Scientist: The target is a DUF6950 family protein from Sinorhizobium: MRETLAQFIAANSAMPWTPGGAVDCCLALAEWAIWLGYPDPAAHLRGAYEPGQGQLDILARYGGALPLVASCAAAIGGRPVAVPEIGNIGVVGSARNPLRQFGVIHDGHSWLTRTPTGWTTVSAKALGIWKI

The starting nanobody, numbered sequentially, is: QVQLVESGGGLVQTGDSLRLSCAASGRTSGNYDMGWFRQAPGKERELVAAIYGDDGITYYADFAKGRFTISRDNAKNMLYLRMSSLKPEDTAVYYCAAIVLTRVGGTLVLDDYWGQGTQVTVSS

How does it sit?

Colleague: Its CDR3 pairs backbones with the target strand at Thr121 and Ser123. CDR2 meets the helix around target Leu56, while CDR1 and framework residues contact the loop from Arg96 to Arg100. All structures and outcomes here are computed, not measured.

Scientist: Binder Asp33, in CDR1, forms a salt bridge with target Arg100. How would an Asp33Gln mutant compare?

Colleague: Predicted affinity is comparable, so the start remains the current lead. Glutamine hydrogen-bonds to Arg100 and rests against it, apparently compensating for the lost charge.

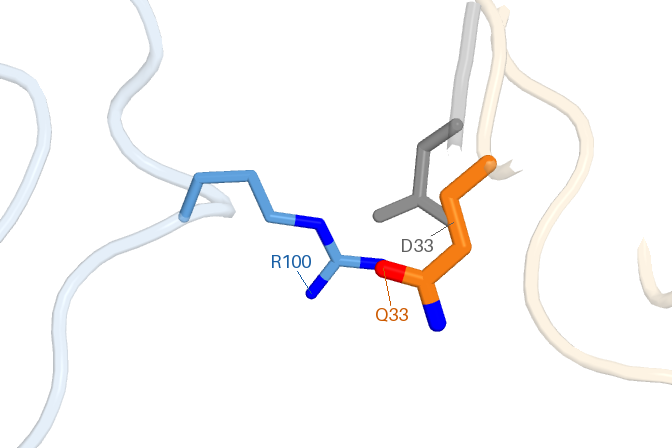
Asp33Gln beside target Arg100, with the old side chain gray, the new one orange and target residues blue. Only one of the repeated predictions is pictured each time, with dashes for its possible hydrogen bonds; some don't hold up in repeat predictions, and the text doesn't count them.

Scientist: Would Asp33Asn with Ile57Asn be preferred? Ile57, in CDR2, touches target Gly52.

Colleague: No, the lead is predicted to bind better. The mutant has no reliable pose, leaving the cause unclear.

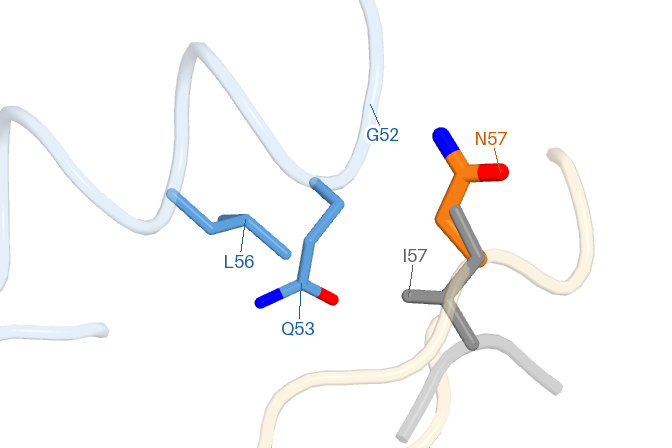
Ile57Asn near target Gly52, Gln53 and Leu56.

Scientist: Does Asp33Asn with Tyr52Phe raise, lower or preserve binding? CDR2's Tyr52 contacts target Leu56, Leu99 and Arg100.

Colleague: It lowers predicted binding, again without a trustworthy pose. Both mutants share Asn33, but neither isolates it.

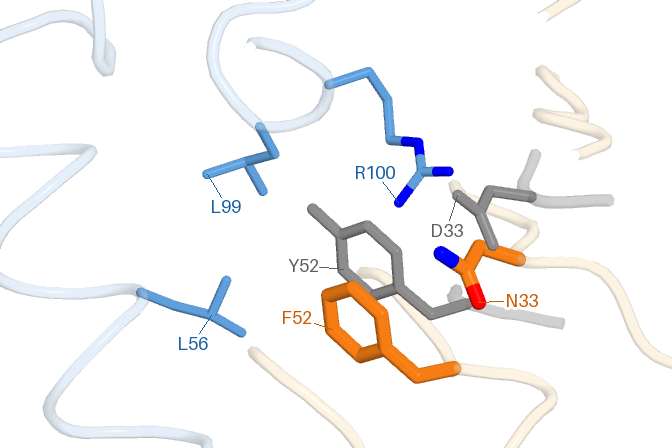
Tyr52Phe and Asp33Asn with target Leu56, Leu99 and Arg100.

Scientist: Could Asn31Ile with Leu110Ile weaken the interaction? CDR1's Asn31 has no lasting contact; CDR3's Leu110 touches target Phe102 and pairs backbones with Ser123.

Colleague: Unlikely; the pair is predicted to strengthen it and becomes the current lead. Ile110 keeps those contacts and adds target Val122, while Ile31 makes no steady contact. Beta-branched isoleucine may suit the strand pairing, though the substitutions aren't separated.

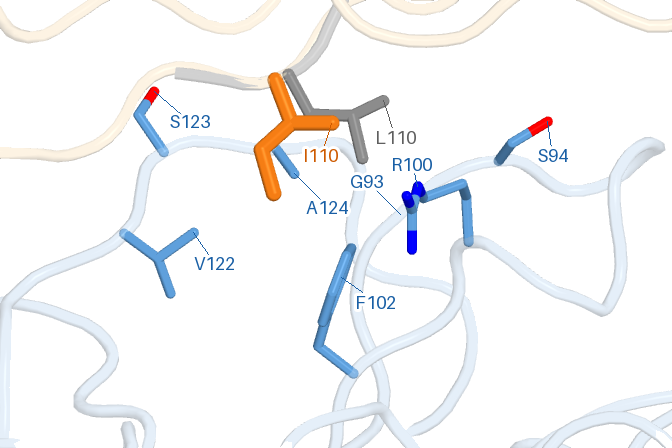
Leu110Ile among target Phe102, Val122 and Ser123.

Scientist: CDR3's Thr107 hydrogen-bonds to target Thr121 and lies along Val122 and Ser123. Is the interaction reinforced by Thr107Asn?

Colleague: No, it is predicted to weaken. Asparagine hydrogen-bonds to all three but loses packing against Val122 and Ser123. Threonine's branched shape may matter more than extra polar bonds.

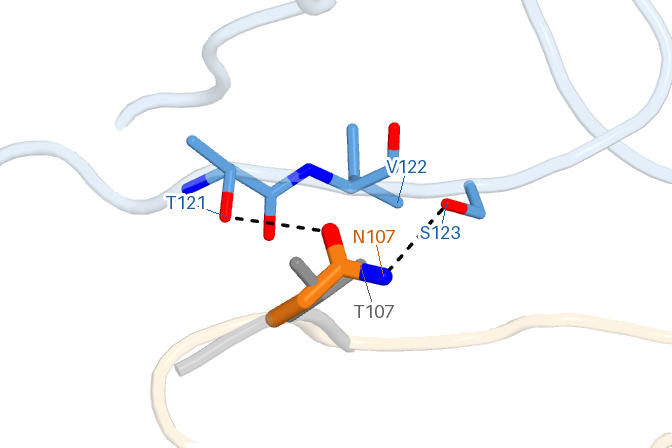
Thr107Asn along target Thr121, Val122 and Ser123.

Scientist: Asp33Tyr, Leu108Phe and Asp112Gly: keep or toss? Asp33 pairs with target Arg100. In CDR3, Leu108 bonds to the target strand's backbone and touches Val122, and Asp112 hydrogen-bonds to target Ser94.

Colleague: Toss; predicted binding is far worse. No credible pose emerges to show which substitution is responsible.

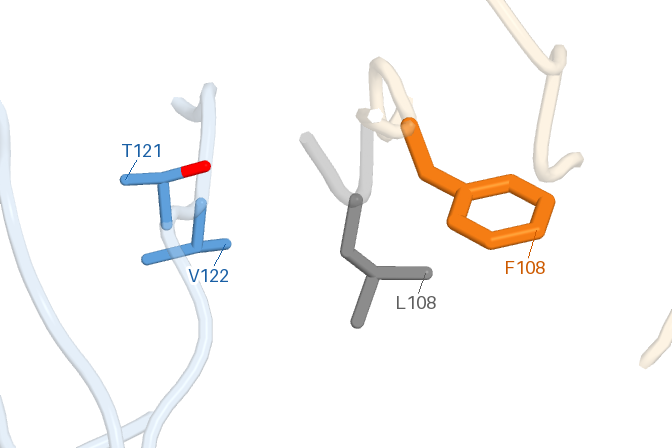
Leu108Phe laid onto the earlier design's pose, near target Thr121 and Val122.

Scientist: Imagine Asp33Asn, Ile57Asn and Arg103Tyr together. Asp33 still pairs with target Arg100, Ile57 now lacks a steady contact, and CDR3's Arg103 grazes target Thr120. How does affinity compare?

Colleague: It is predicted higher, making this the current lead. The new side chains only brush the target, but the pose shifts: binder Phe37 meets target Pro98 and Leu99, and binder Ala50 also reaches Leu99. That hydrophobic packing may explain the gain. The asparagines fared worse earlier, so context seems important.

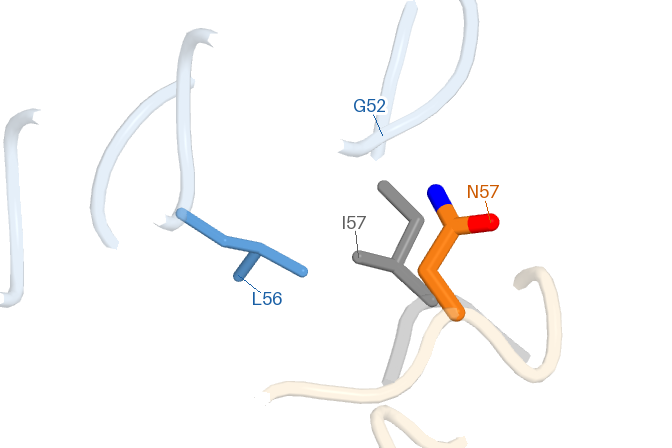
Ile57Asn near target Gly52 and Leu56, with the old binder laid onto the new pose.

Scientist: Would Leu108Phe alone be preferred? Leu108 now lies against target Thr120 and Val122, still pairing backbones.

Colleague: No, the lead is predicted to bind far better. The mutant finds no dependable pose; perhaps a rigid ring crowds the paired strands.

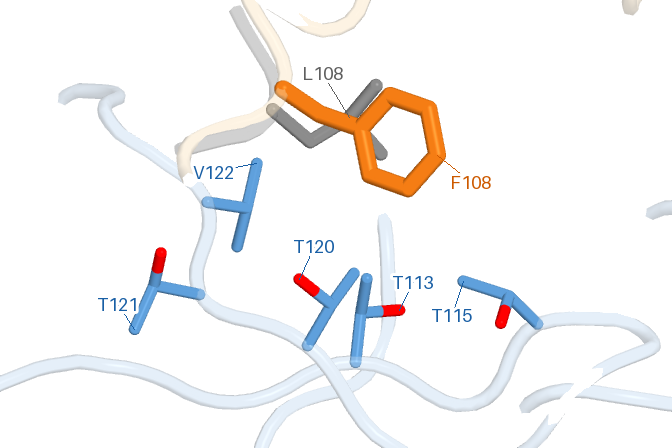
Leu108Phe near target Thr113, Thr115, Thr120 and Val122.

Scientist: CDR3's Ile99 contacts target Leu99 and Arg100. What does Ile99Val do to binding?

Colleague: It raises predicted binding and becomes the current lead. Valine keeps both contacts, and binder Tyr32 gains target Phe102. The smaller side chain may let the loops settle closer.

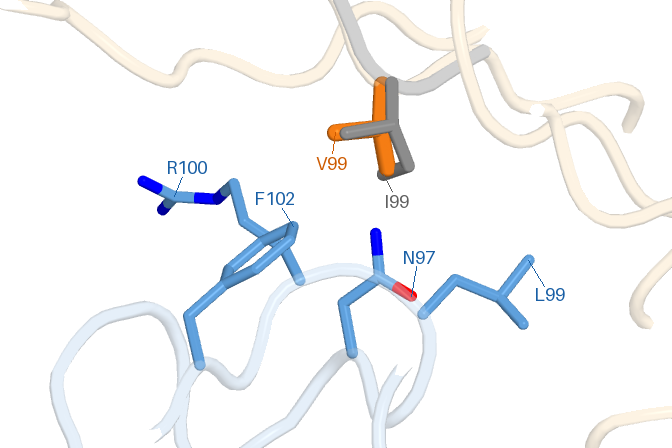
Ile99Val beside target Asn97, Leu99, Arg100 and Phe102.

Scientist: CDR3's Val109 just brushes target Ser123. Could Val109Ile weaken things?

Colleague: Unlikely; predicted binding stays similar, and the lead stands. Isoleucine also only skims Ser123, so its extra carbon probably finds little to grip.

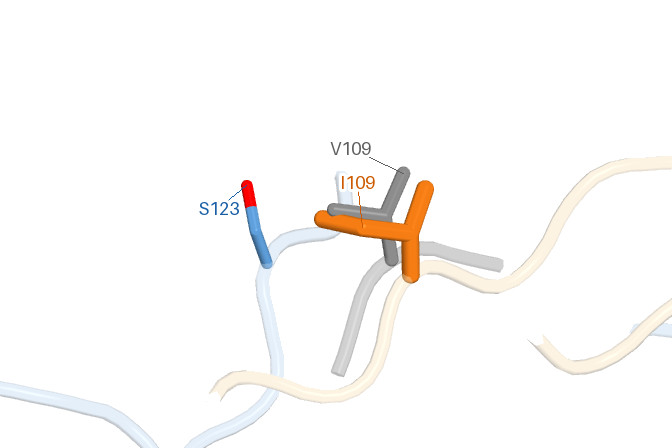
Val109Ile next to target Ser123.

Scientist: In CDR2, Tyr52 touches target Leu56 and Leu99, and Asp55 touches target Pro19. Would Tyr52Phe with Asp55Tyr reinforce the interaction?

Colleague: Yes, the predictions say so, and this becomes the current lead. Phe52 adds target Gln55 and Leu59, while Tyr55 spans Pro19, Pro51 and Gly52. Phenylalanine plausibly suits the leucines in this pose, and aromatic rings stack well against prolines, but neither substitution earns sole credit.

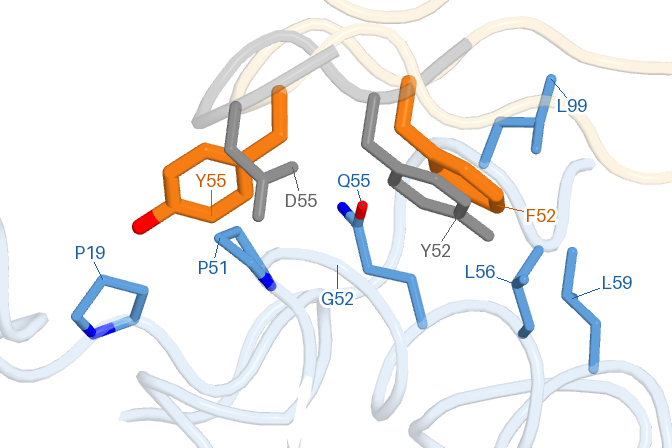
Tyr52Phe and Asp55Tyr with target Pro19, Pro51, Leu56, Leu59 and Leu99.

Scientist: Keep or toss Phe52Leu, Tyr59Ser and Tyr103Glu? Phe52 has those leucine contacts, binder Tyr59 touches target Leu59 and Ala60, and Tyr103 skims target Thr115 and Thr120.

Colleague: Either; predicted binding is about unchanged, so the lead stays. Leu52 retains only Leu59, and Glu103 has no steady contact. New hydrogen bonds, from binder Ser59 to target Asp57 and binder Asn57 to target Gln55, may offset the lost packing.

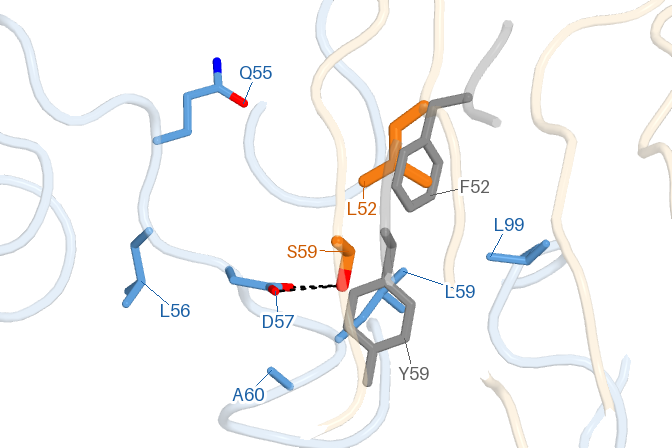
Phe52Leu and Tyr59Ser near target Gln55, Leu56, Asp57 and Leu59.

Scientist: Suppose we take Tyr55Phe with Asp111Pro. Tyr55 spans the target prolines, and CDR3's Asp111 grazes target Arg100. How does affinity compare?

Colleague: It is predicted lower. Phe55 leaves the prolines for target Thr18. Pro111 still grazes Arg100, but binder Ile110 loses its packing there and Asp112 its salt bridge. The missing hydroxyl or the stiffened backbone could be responsible.

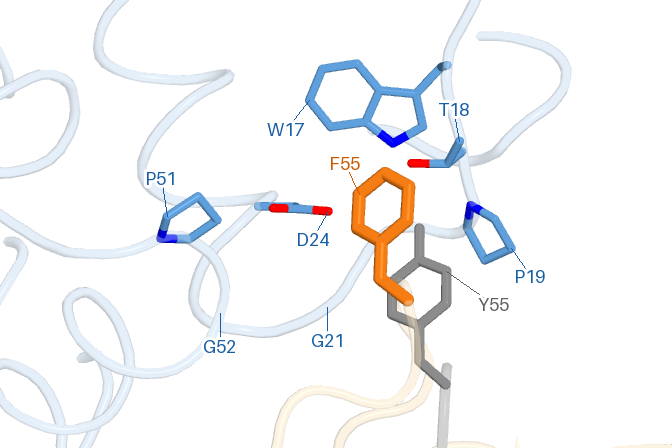
Tyr55Phe near target Thr18, Pro19, Pro51 and Gly52.

Scientist: Would Asp54Glu with Asp112Glu be preferred? CDR2's Asp54 brushes target Gln55; Asp112 hydrogen-bonds to target Asn97 and pairs with Arg100.

Colleague: No, neither design is predicted to bind better, so the lead remains. Glu54 reaches target Pro19 and Gly20. Glu112 loses the salt bridge but adds a hydrogen bond to target Ser94, seemingly an even trade overall.

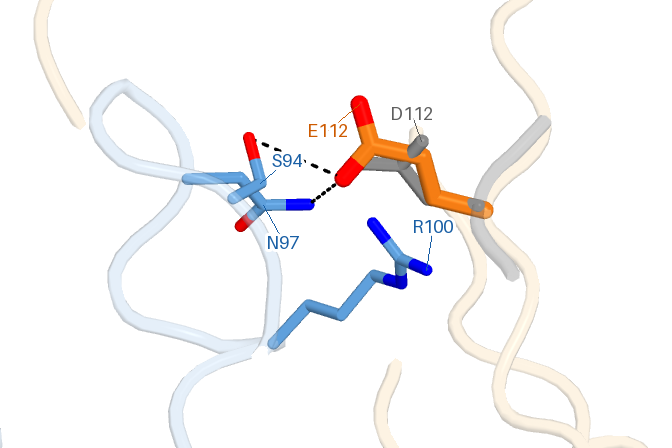
Asp112Glu with target Ser94, Asn97 and Arg100.

Scientist: Do Asn33Gln, Tyr55Phe and Tyr103Asp raise, lower or preserve binding? Asn33 hydrogen-bonds to target Leu99's backbone, Tyr55 covers the prolines, and Tyr103 skims the threonines.

Colleague: They lower predicted binding sharply, leaving no convincing pose to interpret. Both Phe55 mutants fare worse, though each carries other substitutions.

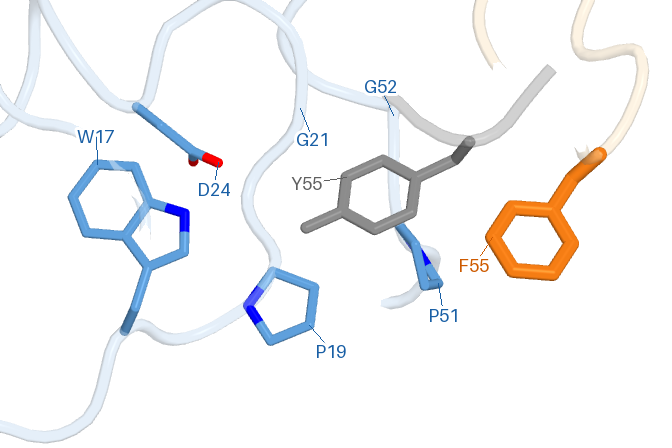
Tyr55Phe laid onto the earlier design's pose, near target Pro19, Pro51 and Gly52.

Scientist: Which design is best overall?

Colleague: The current lead, carrying Asn31Ile, Asp33Asn, Tyr52Phe, Asp55Tyr, Ile57Asn, Ile99Val, Arg103Tyr and Leu110Ile. It is predicted to bind far better than the start, with a confidently modelled interface: QVQLVESGGGLVQTGDSLRLSCAASGRTSGIYNMGWFRQAPGKERELVAAIFGDYGNTYYADFAKGRFTISRDNAKNMLYLRMSSLKPEDTAVYYCAAVVLTYVGGTLVIDDYWGQGTQVTVSS

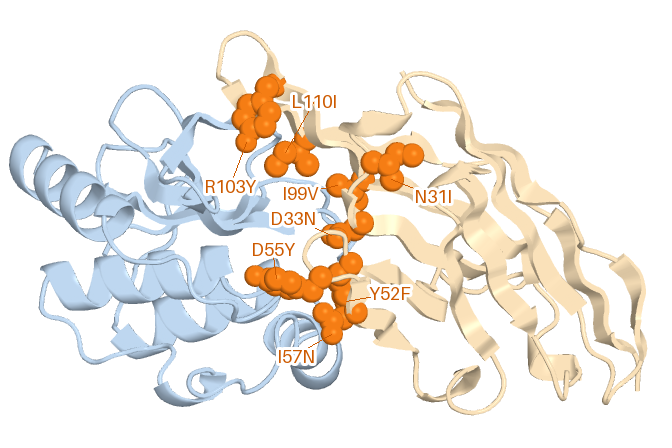
The final complex, target pale blue and binder pale orange, with side chains differing from the start as orange spheres.

Scientist: What does this target want from a binder?

Colleague: The predictions favor a CDR3 paired with the target's Thr121 to Ser123 strand, using binder Thr107, Leu108 and Ile110. They favor hydrophobic cover for target Leu99 from binder Phe37, Leu47, Ala50, Phe52 and a compact Val99, and tyrosine at binder position 55 against the target prolines. Polar anchors complete the interface: binder Asn33 and Asn57 bond to target backbone, and an acidic residue at 112 meets target Asn97 and Arg100. Binder positions 52, 54, 59, 103 and 109 show some tolerance. The predictions argue against phenylalanine at 108, asparagine at 107 and, less certainly, removing Tyr55's hydroxyl.